# Minibinder substitutions against a Hint domain protein

The target was a Hedgehog/Intein (Hint) domain-containing protein from Alphaproteobacteria.

Target sequence: MDLEQLLSLGAAVSRELKEKAPAAAVPAAEPAAAPAVARRPARDRDAAEPWTFPGFSGDARVMTSFGELPIKALRLRDPLRTPDGSYAPVQWIDRLNLDEGFLHGRPDAQPVCIAAGALGQDRPKNEFLLSPHQQVATNDLRFRQEFRSARDLTGRPGIMRRPETVVSYYMFHCGRPVTVMVEGVWMRVEP

Starting binder sequence: MVIVYIIVEPRNFPRLYEIVSRLTHEELIADWWLRLREDGRYEVVLETPNGLPEEDVEEMRRV

This is the structural model for those sequences.
């Protein structure tokens, strides 16, 4: 049965979310006859899916060949610093916007805050927010690359969930798996 | 600006995301939002400058 279509809603979306959010919504389509099945999806399948999208607050700064840049200001081809001292150009940028209702129903998507210095050696220099799935290096990469999701780091002093009313996760990659520096912390980004 | 709405089961959202990401890269989608419906399904709200080709909409709805 393909009855579900979205109702046209006059959604008011704040300009402070730094996005264009037209108010118009497309009306729900007419119901079609259900040929086969009133099947209820298994509750476990719907409820068990973990949040698996990476990303950063747009205010977090990434190291480029020309200095630190807020991620929200990244452009295609911007050269990002990598651990071997070379630069990888940005090839893909995306933004995932989550509203208050989504975050209320899926609190596992709420961001993690890493406070200044929480990873040792004055890293990061400034606190920042990132997706719980974002892969973070907790050590100096000179000898071994060890990444953990931001969620797995929660519980350390200075690393905890910070509930927000609206979240925009900025996602980017360089066309291949690379490690880049965000707020002085090495981060894995990949296609 | 034309708003397109796609309803998707949460388990299928990663597959839908692949299509949305492609259309965004092609500049057919300017921005998008993820909402949670009362029935537990996701509502994906797509802001498009000029609407989307019908074939792309059909592809997304088959997810």
């Amino acid at each position: 049965m393909d009855l579900e279509q979205l109702l046209s809603l006059g959604a008011a979306v704040s300009r402070e979310l730094k996005e264009k959010a037209p108010a118009a919504a497309v009306p729900a389509a007419e119901p079609a006859a259900a040929p086969a099945v009133a099947r209820r999806p298994a509750r476990d399948r719907d409820a068990a899916e973990p949040w698996t999208f990476p990303g950063f607050s747009g205010d977090a700064r990434v190291m480029t060949s020309f200095g630190e840049l807020p991620i929200k200001a990244l452009r295609l081809r911007d050269p990002l610093r990598t651990p071997d001292g070379s630069y990888a150009p940005v090839q893909w940028i995306d933004r995932l916007n989550l509203d208050e209702g989504f975050l209320h129903g899926r609190p596992d998507a709420q961001p993690v805050c890493i406070a200044a210095g929480a990873l040792g050696q004055d890293r990061p220099k400034n606190e920042f927010l990132l997706s719980p799935h974002q892969q973070v290096a907790t050590n100096d990469l000179r000898f071994r690359q060890e990444f953990r999701s931001a969620r797995d780091l929660t519980g350390r002093p200075g690393i905890m969930r910070r509930p927000e009313t609206v979240v925009s996760y900025y996602m980017f990659h360089c066309g291949r798996p690379v490690t880049v520096m965000v707020e002085g912390v090495w981060m894995r980004v990949e296609p | 600006m034309v708003i397109v709405y796609i309803i998707v089961e949460p388990r299928n959202f990663p597959r839908l995301y692949e299509i949305v990401s492609r259309l965004t890269h092609e500049e057919l989608i300017a921005d998008w939002w993820l909402r949670l419906r009362e029935d537990g399904r996701y509502e994906v709200v797509l802001e498009t400058p000029n609407g989307l080709p019908e074939e792309d909409v059909e592809e997304m709805r088959r997810v």

Every structure and binding effect described here was predicted by computation rather than measured.

## Candidate 1: D31N

Introducing D31N decreased predicted affinity relative to the reference, meaning the best design so far, initially the starting binder. Asp31, on binder strand 2, formed a salt bridge with target Arg95 and a hydrogen bond with target Asn97. Asparagine hydrogen-bonded to both in a shifted pose, suggesting that the negative charge itself mattered.

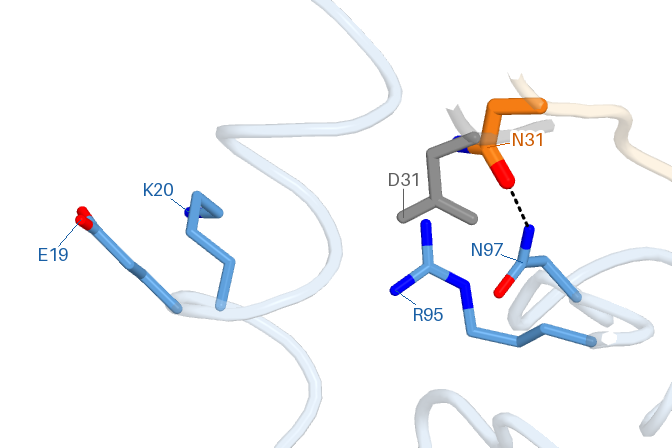
D31N near target Arg95 and Asn97, with the old side chain gray, the new one orange and target residues blue. The close-ups each come from a single predicted structure, whose polar contacts are dashed; the discussion ignores those that don't recur across predictions.

## Candidate 2: W33F

Following W33F, the target was predicted to be bound less well than by the reference. Trp33, on binder strand 2, lay against target Asn97, Leu98, Asp99 and Val166. The smaller phenylalanine kept only Asn97, so an aromatic ring alone was apparently insufficient.

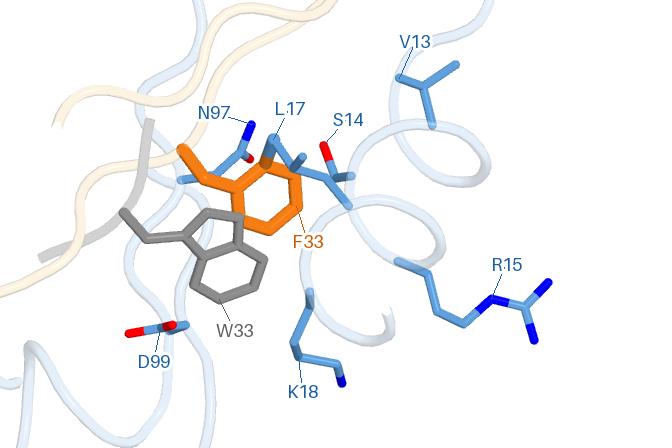
W33F, with target residues including Asn97 and Asp99.

## Candidate 3: V44K

Judged against the reference, the V44K variant's modelled hold was far looser. Val44, on binder strand 3, had no stable target contact. Lysine gained a salt bridge to target Asp94, but in a different binding pose. Replacing a hydrophobic strand residue with a charged one may have disturbed the binder's own packing.

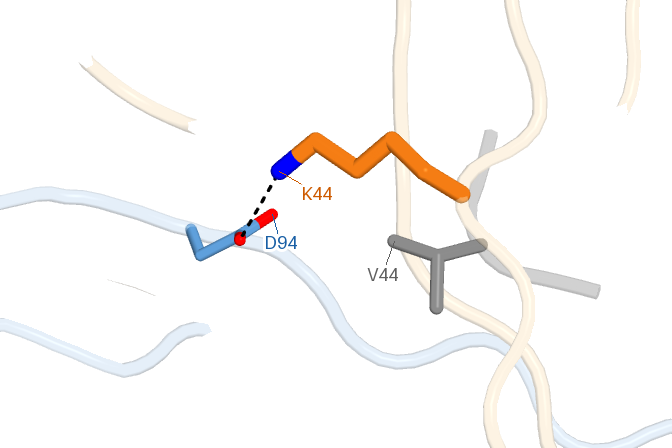
V44K beside target Asp94.

## Candidate 4: H25W and D31Y

Introducing H25W and D31Y greatly decreased predicted affinity. In the reference, His25 on binder helix 1 rested against target Trp92, while binder Asp31 paired with target Arg95. The variant could not be placed reliably, and the effects of added bulk and lost charge could not be separated.

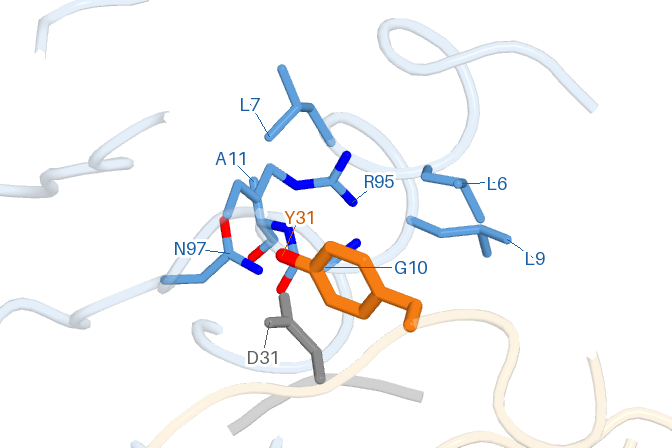
D31Y, with target residues including Arg95 and Asn97.

## Candidate 5: L36F and Y42P

Following L36F and Y42P, computed binding was far worse than the reference's. Binder Leu36 (strand 2) had touched target Phe102 and Gly105, while binder Tyr42 (strand 3) had contacted target Phe102 and hydrogen-bonded to Arg106. No dependable pose emerged. Proline often disrupts strands, but neither substitution was tested alone.

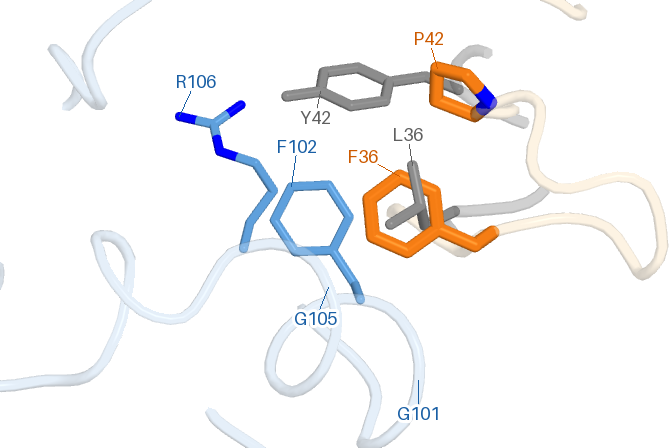
L36F and Y42P laid onto the reference pose, beside target Gly101, Phe102, Gly105 and Arg106.

## Candidate 6: D31R

Compared with the reference, the D31R variant's predicted hold was looser. The aspartate's bonds to target Arg95 and Asn97 disappeared, and arginine found no lasting partner. A positive side chain probably suited the neighborhood of Arg95 poorly.

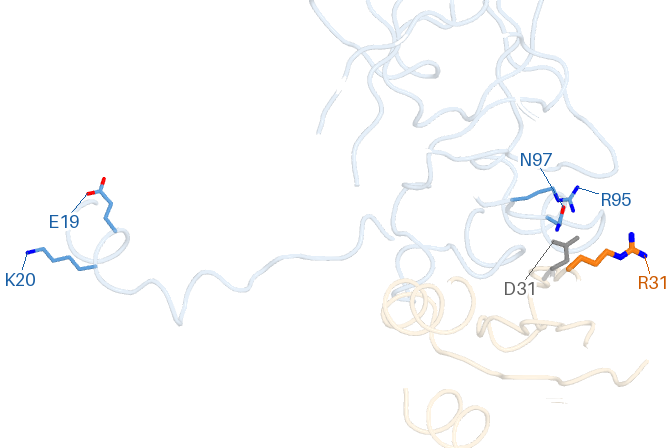
D31R near target Arg95 and Asn97.

## Candidate 7: W33N

Introducing W33N decreased the binder's computed affinity. Tryptophan's broad contact gave way to a glancing touch on target Asn97, and the binder adopted a different pose. A short polar side chain apparently could not cover the same surface.

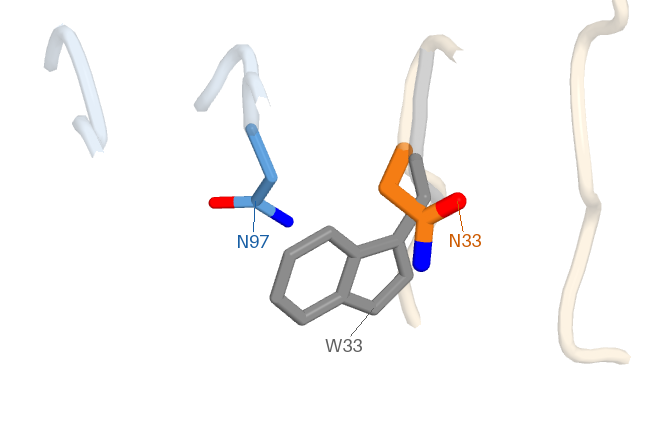
W33N beside target Asn97, with the old binder laid onto the new pose.

## Candidate 8: Y17I

Following Y17I, the target was expected to be bound less well than by the reference. Tyr17, on binder helix 1, contacted target Phe53 and Met171 and hydrogen-bonded to target Asp94. Isoleucine retained only Phe53, consistent with its shorter reach and lack of a hydroxyl.

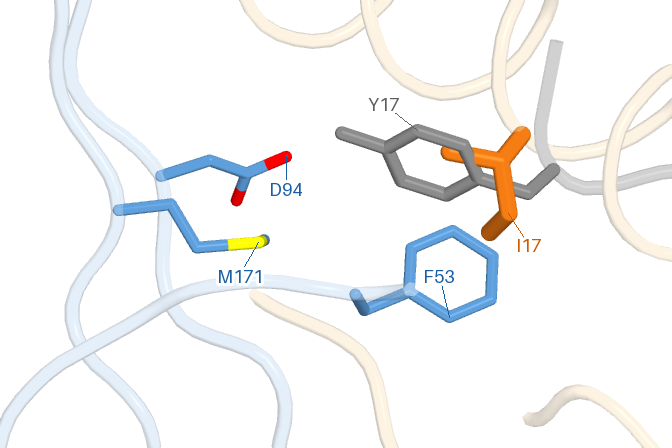
Y17I among target Phe53, Asp94 and Met171.

## Candidate 9: D31K and R61Y

Against the reference, the variant with D31K and R61Y had a far looser predicted hold. Its pose was too uncertain to interpret. Arg61, on binder helix 2, had made no regular target contact, so charge reversal opposite target Arg95 was a plausible cause, though R61Y could have contributed.

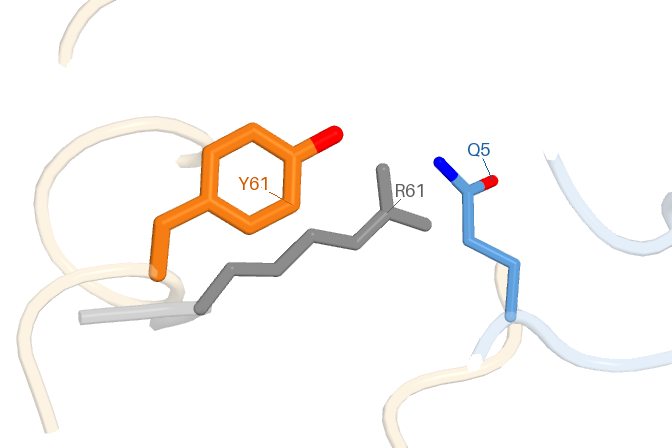
R61Y near target Gln5, with the variant laid onto the reference pose.

## Candidate 10: Y5R and W33T

Introducing Y5R and W33T increased predicted affinity, and this candidate became the reference. Tyr5, on binder strand 1, had only grazed target Ala24 and Val26, and arginine made no persistent contact. Binder Thr33 touched only target Asn97, covering less than tryptophan had. The pose shifted, but these contacts did not explain the gain.

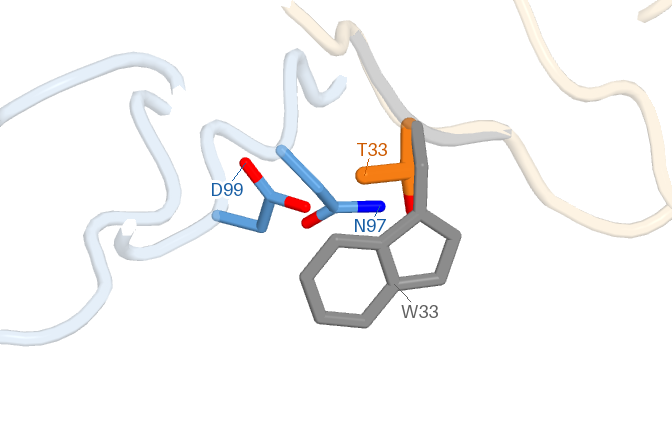
W33T near target Asn97 and Asp99, with the old binder laid onto the new pose.

## Candidate 11: R35H and V63W

Following R35H and V63W, modelled binding was far worse than the new reference's. On binder strand 2, Arg35 had formed a salt bridge with target Asp99, which histidine replaced with a hydrogen bond and packing. The binder's terminal residue 63 had no stable target contact in either form. Losing the charge pair may have been costly, although it was not isolated.

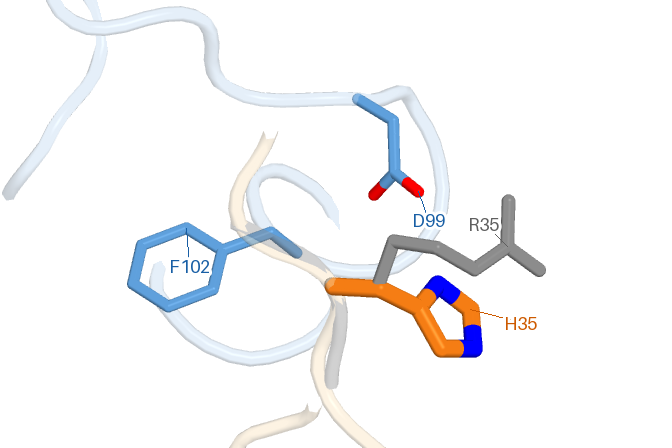
R35H near target Asp99 and Phe102, with the old binder laid onto the new pose.

## Candidate 12: Y17I

Judged against the reference carrying Y5R and W33T, the Y17I variant's predicted hold was far looser. Isoleucine again kept target Phe53 while losing Asp94 and Met171, this time in a different pose. The binder may have depended more on Tyr17 when position 33 was small.

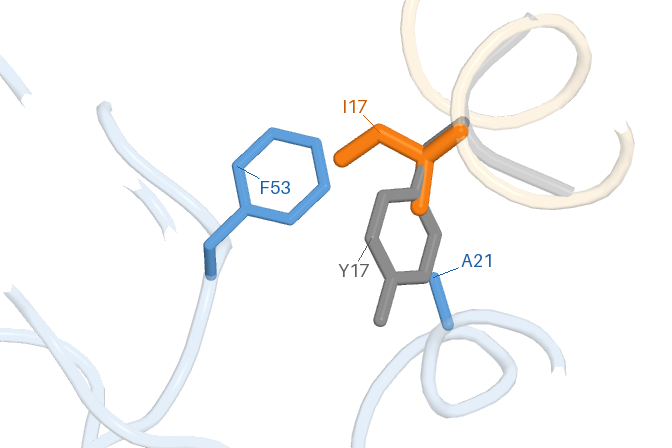
Y17I near target Ala21 and Phe53, with the old binder laid onto the new pose.

## Candidate 13: T33W

Introducing T33W increased computed affinity, and the substitution was carried forward. Where threonine had reached only target Asn97, tryptophan also recovered Leu98, Asp99 and Val166. This new reference differed from the start only by Y5R, which pointed to Y5R as the source of the earlier gain, despite a cost from W33T.

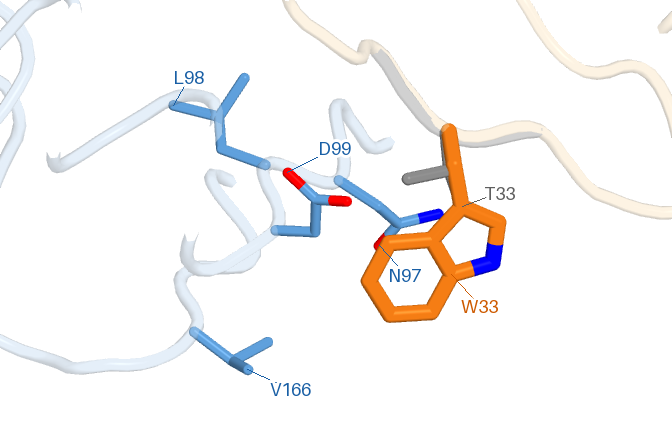
T33W with target Asn97, Leu98, Asp99 and Val166, the old binder laid onto the new pose.

## Candidate 14: H25M

Following H25M, the target was predicted to be bound less well than by the reference. Binder His25 had no consistent contact in this reference, whereas methionine lay against target Leu76 and Trp92. However, the pose shifted and binder Ser21 lost its hydrogen bond to target Asp94, which may have outweighed the added packing.

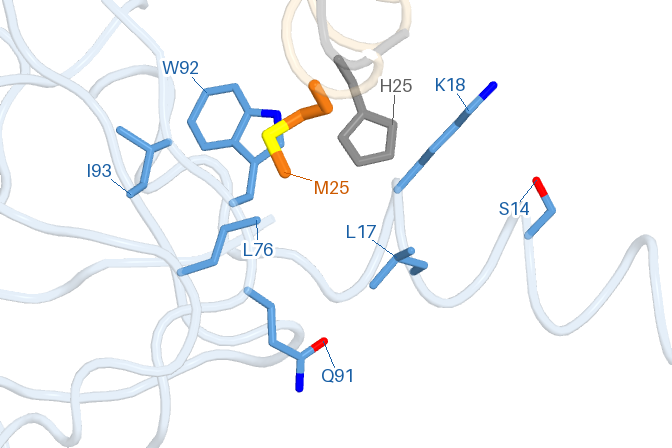
H25M, with target residues including Leu76 and Trp92.

## Candidate 15: W32V

Compared with the reference, the W32V variant's modelled hold was firmer, and the substitution was kept. Like tryptophan, valine on binder strand 2 contacted target Leu96 and made a backbone hydrogen bond to target Asn97. It also added a bond between its own backbone and that of Asn97. Valine favors strand geometry and may have helped the backbones align. In the shifted pose, target Arg106 lost its hydrogen bond with binder Tyr42 but gained packing from binder Leu36 and a backbone hydrogen bond from binder Gly40.

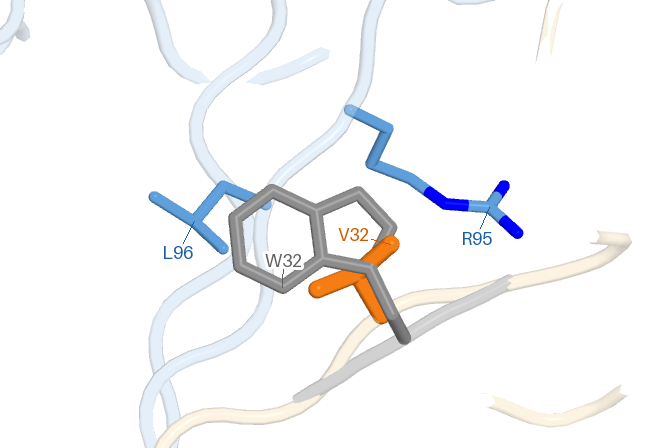
W32V near target Arg95 and Leu96, with the old binder laid onto the new pose.

## Candidate 16: W33L

Introducing W33L left predicted affinity about unchanged, and the reference was retained. Leucine preserved contact with target Asn97, Leu98 and Asp99 and exchanged Val166 for Val13, while binder Pro10 lost contact with target Glu49. With Val32 present, an aliphatic side chain apparently covered this patch adequately.

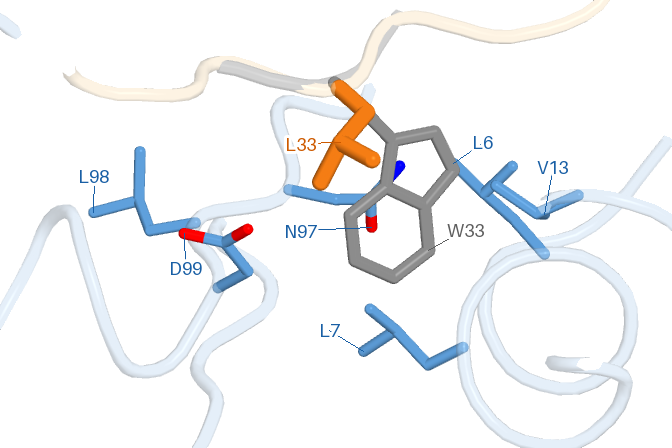
W33L near target Val13, Asn97, Leu98 and Asp99, with the old binder laid onto the new pose.

## Final design: Y5R and W32V

Candidate 15 was the best overall, with a confidently modelled interface and far better predicted binding than the start.

Final binder sequence: MVIVRIIVEPRNFPRLYEIVSRLTHEELIADVWLRLREDGRYEVVLETPNGLPEEDVEEMRRV

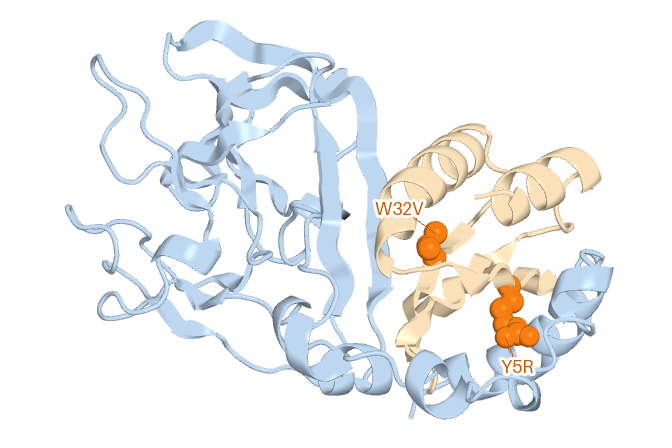
The final complex, with the target pale blue, the binder pale orange and the side chains changed by Y5R and W32V as orange spheres.

## What the target wanted from a binder

The predictions favored a binder strand running along target residues 95 to 99, with Asp31 opposite target Arg95 and, less directly tested, Arg35 opposite target Asp99. Between these charges, they favored compact Val32 and a hydrophobic residue with broad contact at 33, either tryptophan or, alongside Val32, leucine. Binder Leu34, Leu36 and Tyr42 gathered around target Phe102, though none was varied alone.

On binder helix 1, the predictions favored Tyr17, which combined ring packing with a hydrogen bond to target Asp94, and histidine over methionine at 25. They also favored Arg5 on strand 1, for reasons the contacts left unclear.

Predicted binding suffered from neutralizing or reversing the binder's charge at 31, from isoleucine at 17, from phenylalanine, asparagine or threonine at 33, and from lysine at 44. Proline at 42 was also suspect. An added contact did not ensure a predicted gain when the rest of the interface moved.